Engineer: The target is holo-[acyl-carrier-protein] synthase from Buchnera aphidicola subsp. Cinara cedri: MAIIGIGIDVINIFRFKKLIINYGIKIPKKILSKKELIEYSYTHKKEKFLAIRFSIKEAIAKAIGISIFKNNFLNNCEIFYNKKKKIQLTTLGYIKKIFKKSQVKKIFLSVTDSNKHTYAIAILEK

The starting minibinder is: MKFDKGLKELDKPKLLDEEEKKELLKQAEELAKEGGYSIEEVVELVKKQMKEMEKEAKEAAKQ

Folding the sequences together gives this model.
Amino acid sequence: MAIIGIGIDVINIFRFKKLIINYGIKIPKKILSKKELIEYSYTHKKEKFLAIRFSIKEAIAKAIGISIFKNNFLNNCEIFYNKKKKIQLTTLGYIKKIFKKSQVKKIFLSVTDSNKHTYAIAILEK
Amino acid sequence: MKFDKGLKELDKPKLLDEEEKKELLKQAEELAKEGGYSIEEVVELVKKQMKEMEKEAKEAAKQ
């Protein structure tokens, strides 16, 4: 039972509202996987959807020790909720190779939100 | 370049207020229980990262 790393992030949700107004669809295309983009199209509270995904992906990146701006991390770090409504991660492309190389076997994720902020924690275990 | 500036602003180090710290520590305890980790160990790791974030934010502010 060995923790490889832990990451945290806190994001103000309103900042995403401003980004969507200024840049439109370019923002979700930079942050989301293809599957997540489909979910985004159905979502009413788009700024919260983006804030949750960005903050947990930031937390995961800090836990593994890589930059979110390299290797298409944001697009290849796919977030979904399982049938028990637990937040989960699927790694794609080169990011899958990085996680295997780091010997990641278990991933524990938590995200909560208020009216103003999302709060994210990621724990990676080998 | 101009478009990426907005995303990079989200990634900049930030100072956490006391309410934000309290929420993160509560989350850390709950996540430790879920993972079967020592609550004390996980909380200390989270506190360490919060201090690192504050240190980076203070260094950035000196520019």

Analyst: All structures and outcomes here are computed predictions, and none has been confirmed by experiment.

Engineer: What does F3Y+Q27I+Y37K do to the binder?

Analyst: Binder F3 rests on target Y23, K26, I27 and K30, Q27 hydrogen-bonds to target S110, T112 and Y119, and Y37 to target E125. The variant is predicted to be neutral, so the parent sequence stays. Isoleucine keeps the packing without the hydrogen bonds, and lysine forms a salt bridge with E125, possibly compensating.

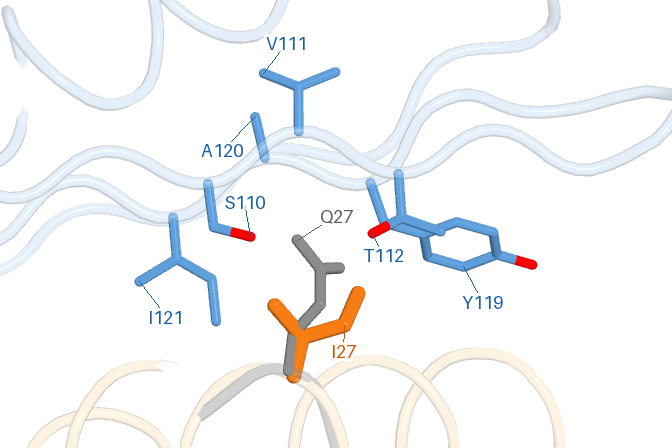
Q27I near target S110, T112 and Y119, with the old side chain gray, the new one orange and target residues blue. The close-ups each come from a single predicted structure, whose polar contacts are dashed; the text counts only contacts that most of the models share.

Engineer: And L7K+Q27E?

Analyst: Binder L7 touches target K30, I31 and F69, while Q27 bonds to the target's strands. Predicted binding is reduced. Lysine retains only F69, and glutamate loses the bonds to the target backbone. Either new charge may be poorly accommodated.

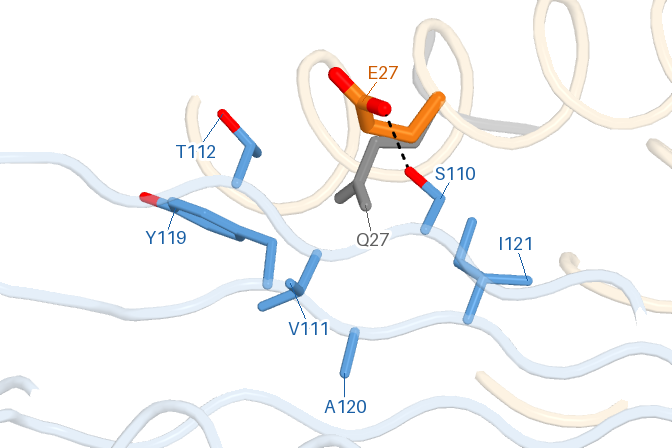
Q27E beside target S110, T112 and I121.

Engineer: What about K2R+A28R?

Analyst: Binder K2 bonds through its backbone to target Y23, and A28 grazes target I121. The pair is predicted to be strongly deleterious, with no reliable placement of the binder. Arginine may be too large for position 28, but there are no contacts to confirm this.

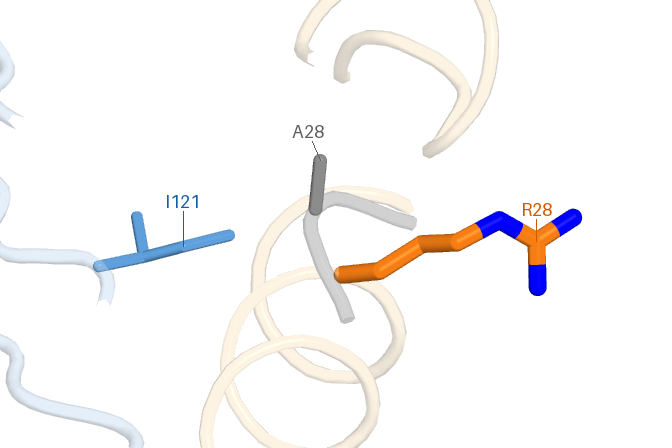
A28R near target I121, with the variant laid onto the parent's pose.

Engineer: How does E23V+Q27H+Y37K fare?

Analyst: Binder E23 lies on target Y119, Q27 bonds to the strands, and Y37 touches target I3, F108 and E125. Predicted binding is essentially unchanged. Valine still meets Y119, histidine touches only target T112, and lysine pairs with E125, perhaps offsetting the lost bonds.

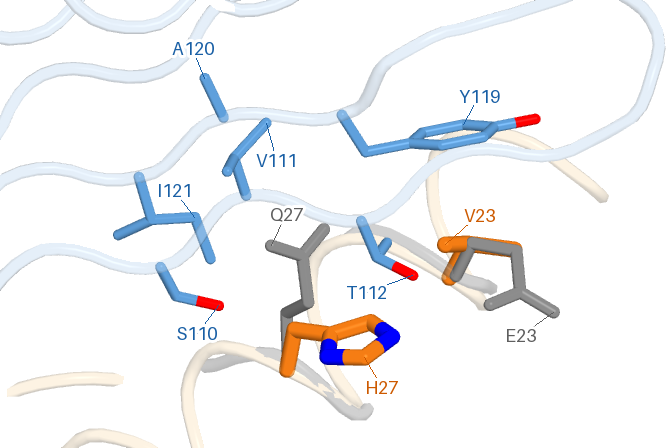
Q27H and E23V near target T112 and Y119.

Engineer: What happens with F3Y+Q49W?

Analyst: Binder F3 sits against target Y23 and its helical neighbors, and Q49 hydrogen-bonds to the backbone of target I6 and I8. The modelled interface deteriorates. Tyrosine keeps the same partners, whereas tryptophan loses both bonds, making Q49W the likelier cause.

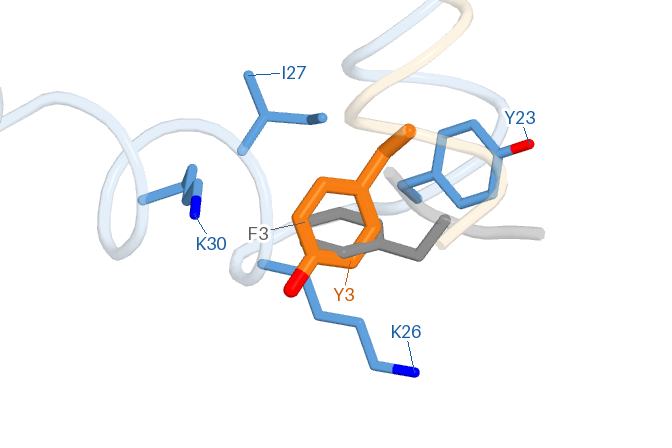
F3Y against target Y23, K26, I27 and K30.

Engineer: And F3N+V42S?

Analyst: Binder F3 covers that helical patch, and V42 touches target I123. This is computed to be unfavorable. Asparagine finds no lasting contact and serine only brushes target I6, so lost hydrophobic packing at either site probably matters.

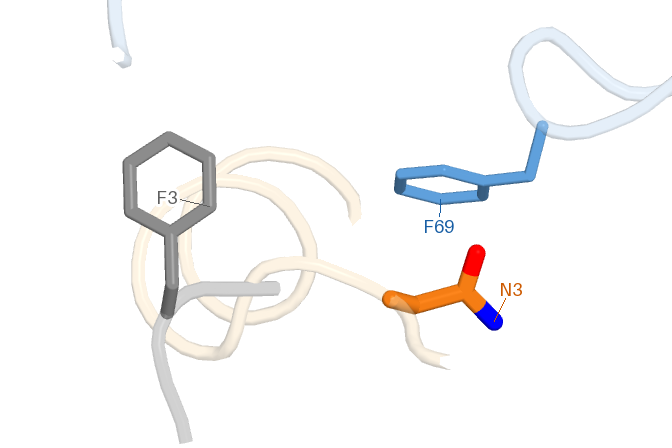
F3N with target F69, the old binder laid onto the new pose.

Engineer: What does D11A+L24F do?

Analyst: Binder D11 sits near the like charge of target E58, and L24 contacts target I8, V10, Y119 and I121. The predicted effect is neutral. Alanine removes the charge and phenylalanine adds target D9, but two hydrogen bonds vanish elsewhere, so gains and losses may cancel.

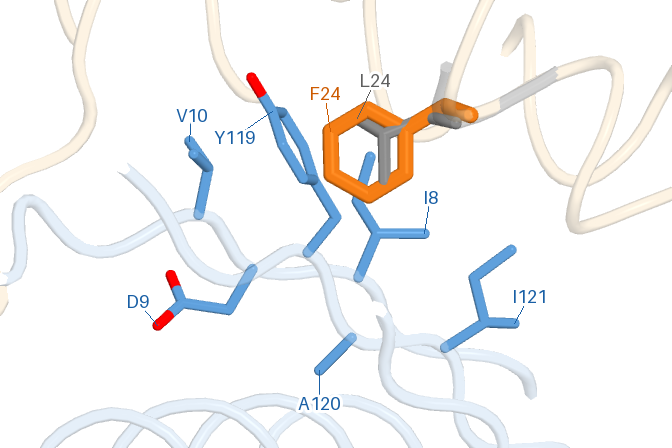
L24F among target I8, D9, V10, Y119 and I121.

Engineer: And D4K alone?

Analyst: Binder D4 scarcely reaches target K30. Predicted binding stays about the same. Lysine makes no persistent contact, suggesting that this position contributes little in this parent sequence.

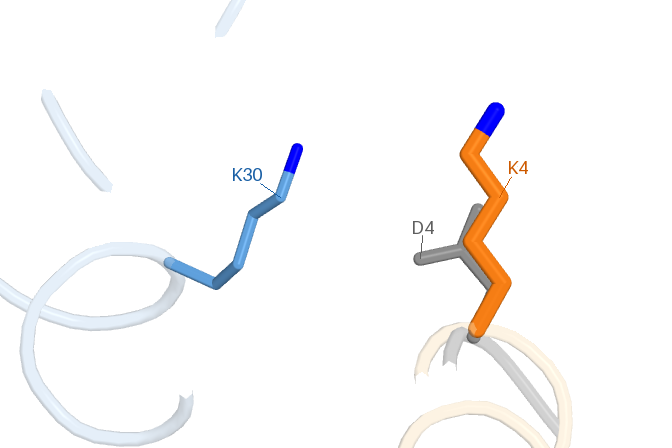
D4K near target K30.

Engineer: What about F3R+A28W+L31D?

Analyst: Binder F3 lies on the helical patch, A28 is beside target I121, and L31 nestles among target F108, L109, S110, I121 and I123. The variant is predicted to destabilize the complex severely, and no dependable binding mode emerges. Charges on two largely nonpolar patches and bulk at position 28 could each contribute.

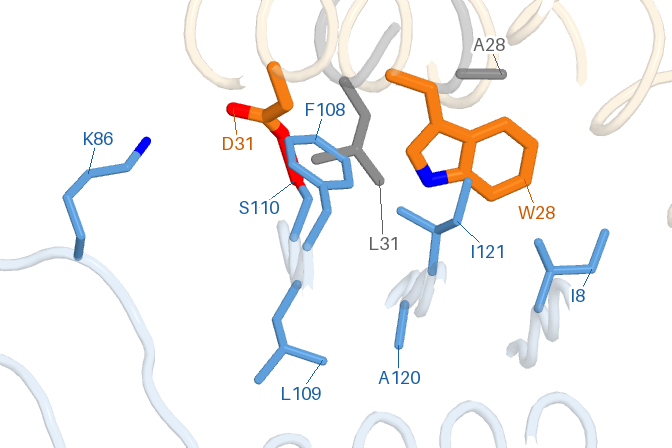
L31D and A28W near target F108, L109, S110 and I121.

Engineer: How does E23K+L24M compare?

Analyst: Binder E23 and L24 share target Y119, with L24 also on target I8, V10 and I121. Predicted binding is improved, and this becomes the parent sequence. Both new residues keep the same partners, while binder E20 moves its hydrogen bond from target H117 to Y119. Flexible methionine may fit better, but neither substitution is tested alone.

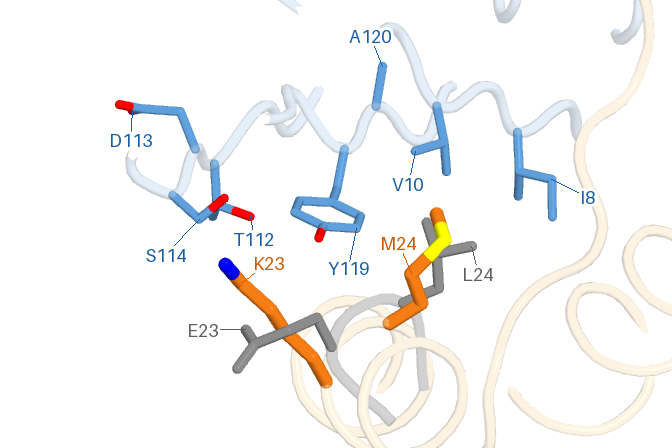
L24M and E23K near target I8, V10 and Y119.

Engineer: What comes of L10A+E20D+Q49R?

Analyst: Binder L10 touches target R15, F16, L19 and F54, E20 bonds to target Y119, and Q49 now simply rests on target I6 and I8. The combination is computed to be favorable and is carried forward. Alanine keeps only F16, aspartate preserves the Y119 bond, and arginine bonds to the I6 backbone. Binder L7 gains target F54 and F69, and binder E9 forms a salt bridge with R15, so the smaller alanine may let the first helix resettle.

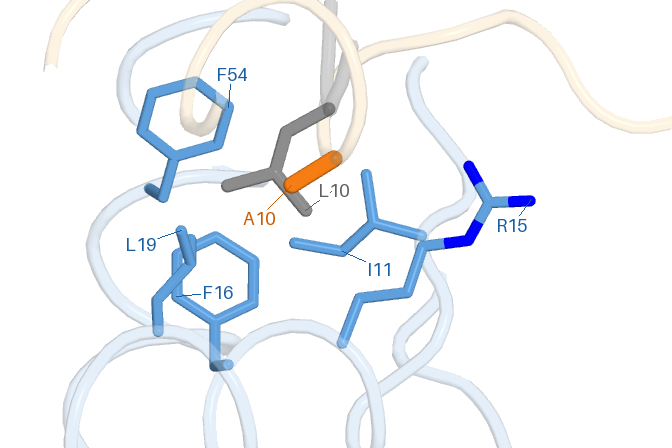
L10A near target R15, F16, L19 and F54.

Engineer: And K2P+D11H+Q27T?

Analyst: Binder K2 bonds to target Y23, D11 lies near target D9 and E58, and Q27 bonds to the backbone of target S110 and Y119. The variant is predicted to be deleterious. Proline keeps its bond and histidine gains one to E58, but threonine trades the backbone bonds for one to target T112. That trade, or contacts lost along the binder's first helix, may be responsible.

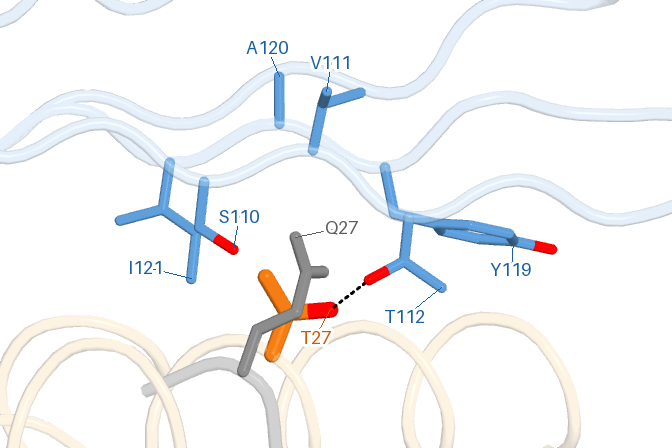
Q27T beside target S110, T112 and I121.

Engineer: What does D20H do by itself?

Analyst: Binder D20 hydrogen-bonds to target Y119. Predicted binding is reduced. Histidine keeps that bond and adds target H117, so local contacts don't explain the result, although binder E9 loses its links to target R15.

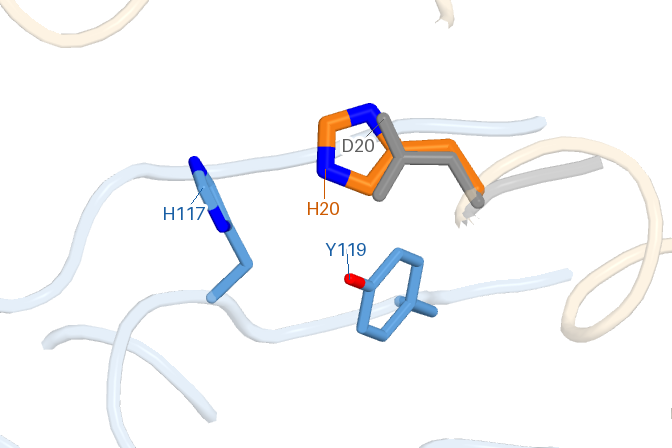
D20H beside target H117 and Y119.

Engineer: How about K23L+Q27M?

Analyst: Binder K23 leans on target Y119, and Q27 bonds to target S110 and Y119. The pair is predicted to be neutral and is not kept. Leucine adds target T112, and methionine spreads across both strands, where packing may replace the hydrogen bonds.

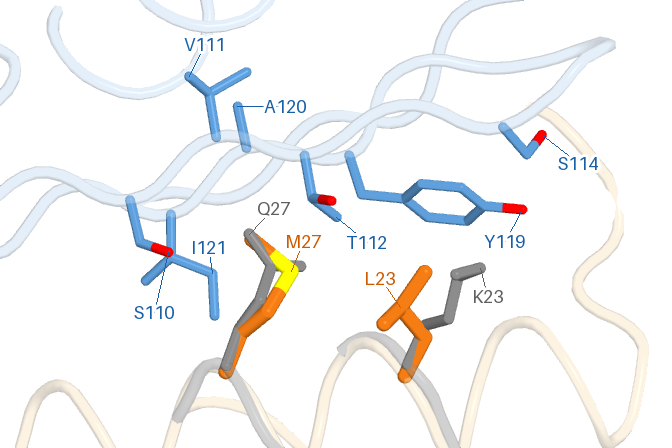
Q27M and K23L over target S110, T112, Y119 and I121.

Engineer: And F3L?

Analyst: Binder F3 contacts target Y23, K26, I27 and K30. The substitution is predicted to be beneficial and joins the parent sequence. Leucine has the same partners, and binder D4 now reaches target F69. A smaller nonpolar side chain may sit more comfortably here.

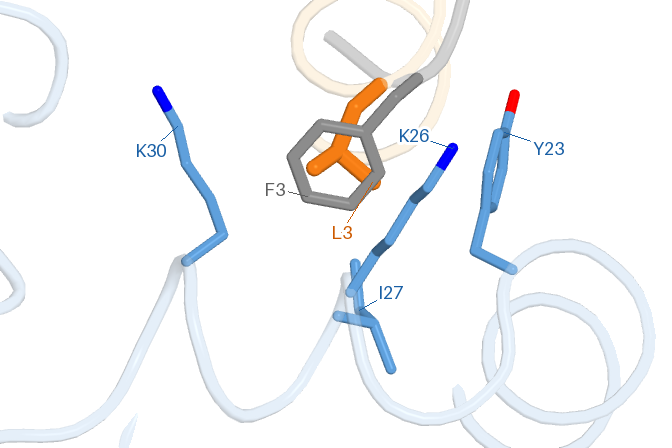
F3L against target Y23, K26, I27 and K30.

Engineer: What happens with E9L+M24Q+L31E?

Analyst: Binder E9 now only skims target R15, while M24 and L31 cover the strands around target I121. The modelled interface deteriorates sharply. Leucine's backbone bonds to R15 and glutamine bonds to the target A120 backbone, but glutamine loses target Y119 and I121, and glutamate retains only target S110. Polar groups on this hydrophobic surface are the likely cost.

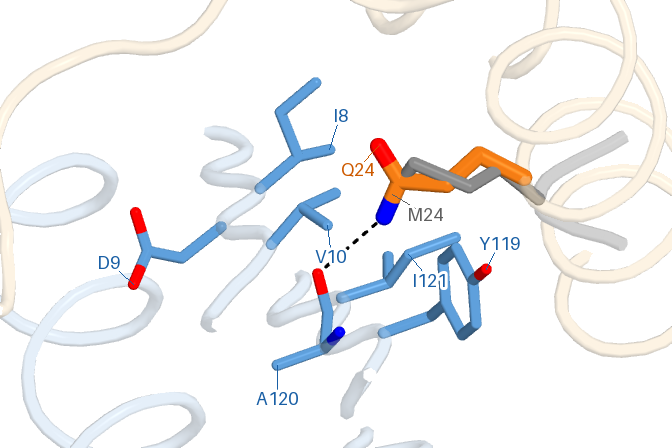
M24Q near target I8, V10 and A120.

Engineer: What about K12R+M53F?

Analyst: Binder K12 has marginal contact with target R15, and M53 lies on target I8, D9 and V10. The variant is predicted to stabilize the complex and becomes the parent sequence. Binder R12 and A10 form backbone hydrogen bonds to R15, despite the two arginines' like charges, and phenylalanine covers I8 and V10. Either the bonds or the aromatic packing could account for the gain.

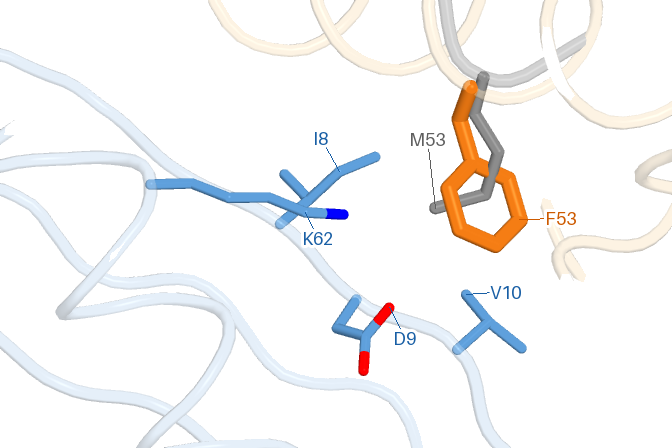
M53F near target I8, D9 and V10.

Engineer: Which design is best overall?

Analyst: The one carrying F3L+L10A+K12R+E20D+E23K+L24M+Q49R+M53F, with a confidently modelled interface and far better predicted binding than the start: MKLDKGLKEADRPKLLDEEDKKKMLKQAEELAKEGGYSIEEVVELVKKRMKEFEKEAKEAAKQ

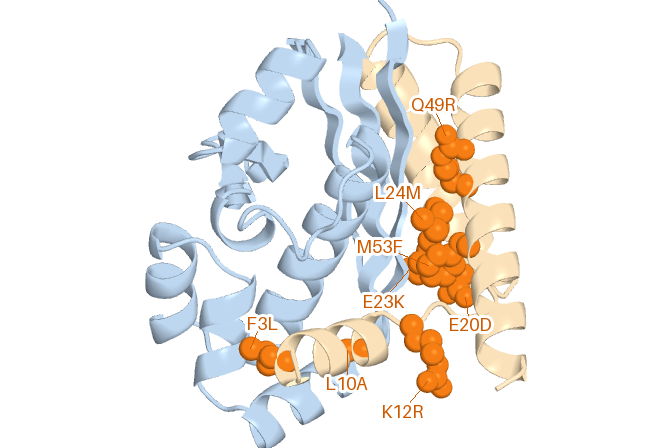
The final complex, with the target pale blue, the binder pale orange and side chains that differ from the start as orange spheres.

Engineer: What does this target want from a binder?

Analyst: The predictions favor nonpolar side chains on two surfaces. Binder L3 and L7 cover the target's helical patch from Y23 to I31, with leucine preferred to phenylalanine at position 3. Binder M24, L31 and F53 cover the strand face formed by target I8, V10, F108, I121 and I123.

Around these, the favored design hydrogen-bonds from binder D20 to target Y119, from R49 to the target I6 backbone, and from the A10 and R12 backbones to target R15, though these residues all arrive in combinations. Binder Q27 bonds to the strand backbone, yet variants with isoleucine, histidine or methionine there are predicted to be neutral.

The predictions disfavor histidine at binder position 20. Judging from combined substitutions only, they also argue against strongly polar or charged residues at 3, 7, 24 and 31, bulk at 28, and tryptophan at 49.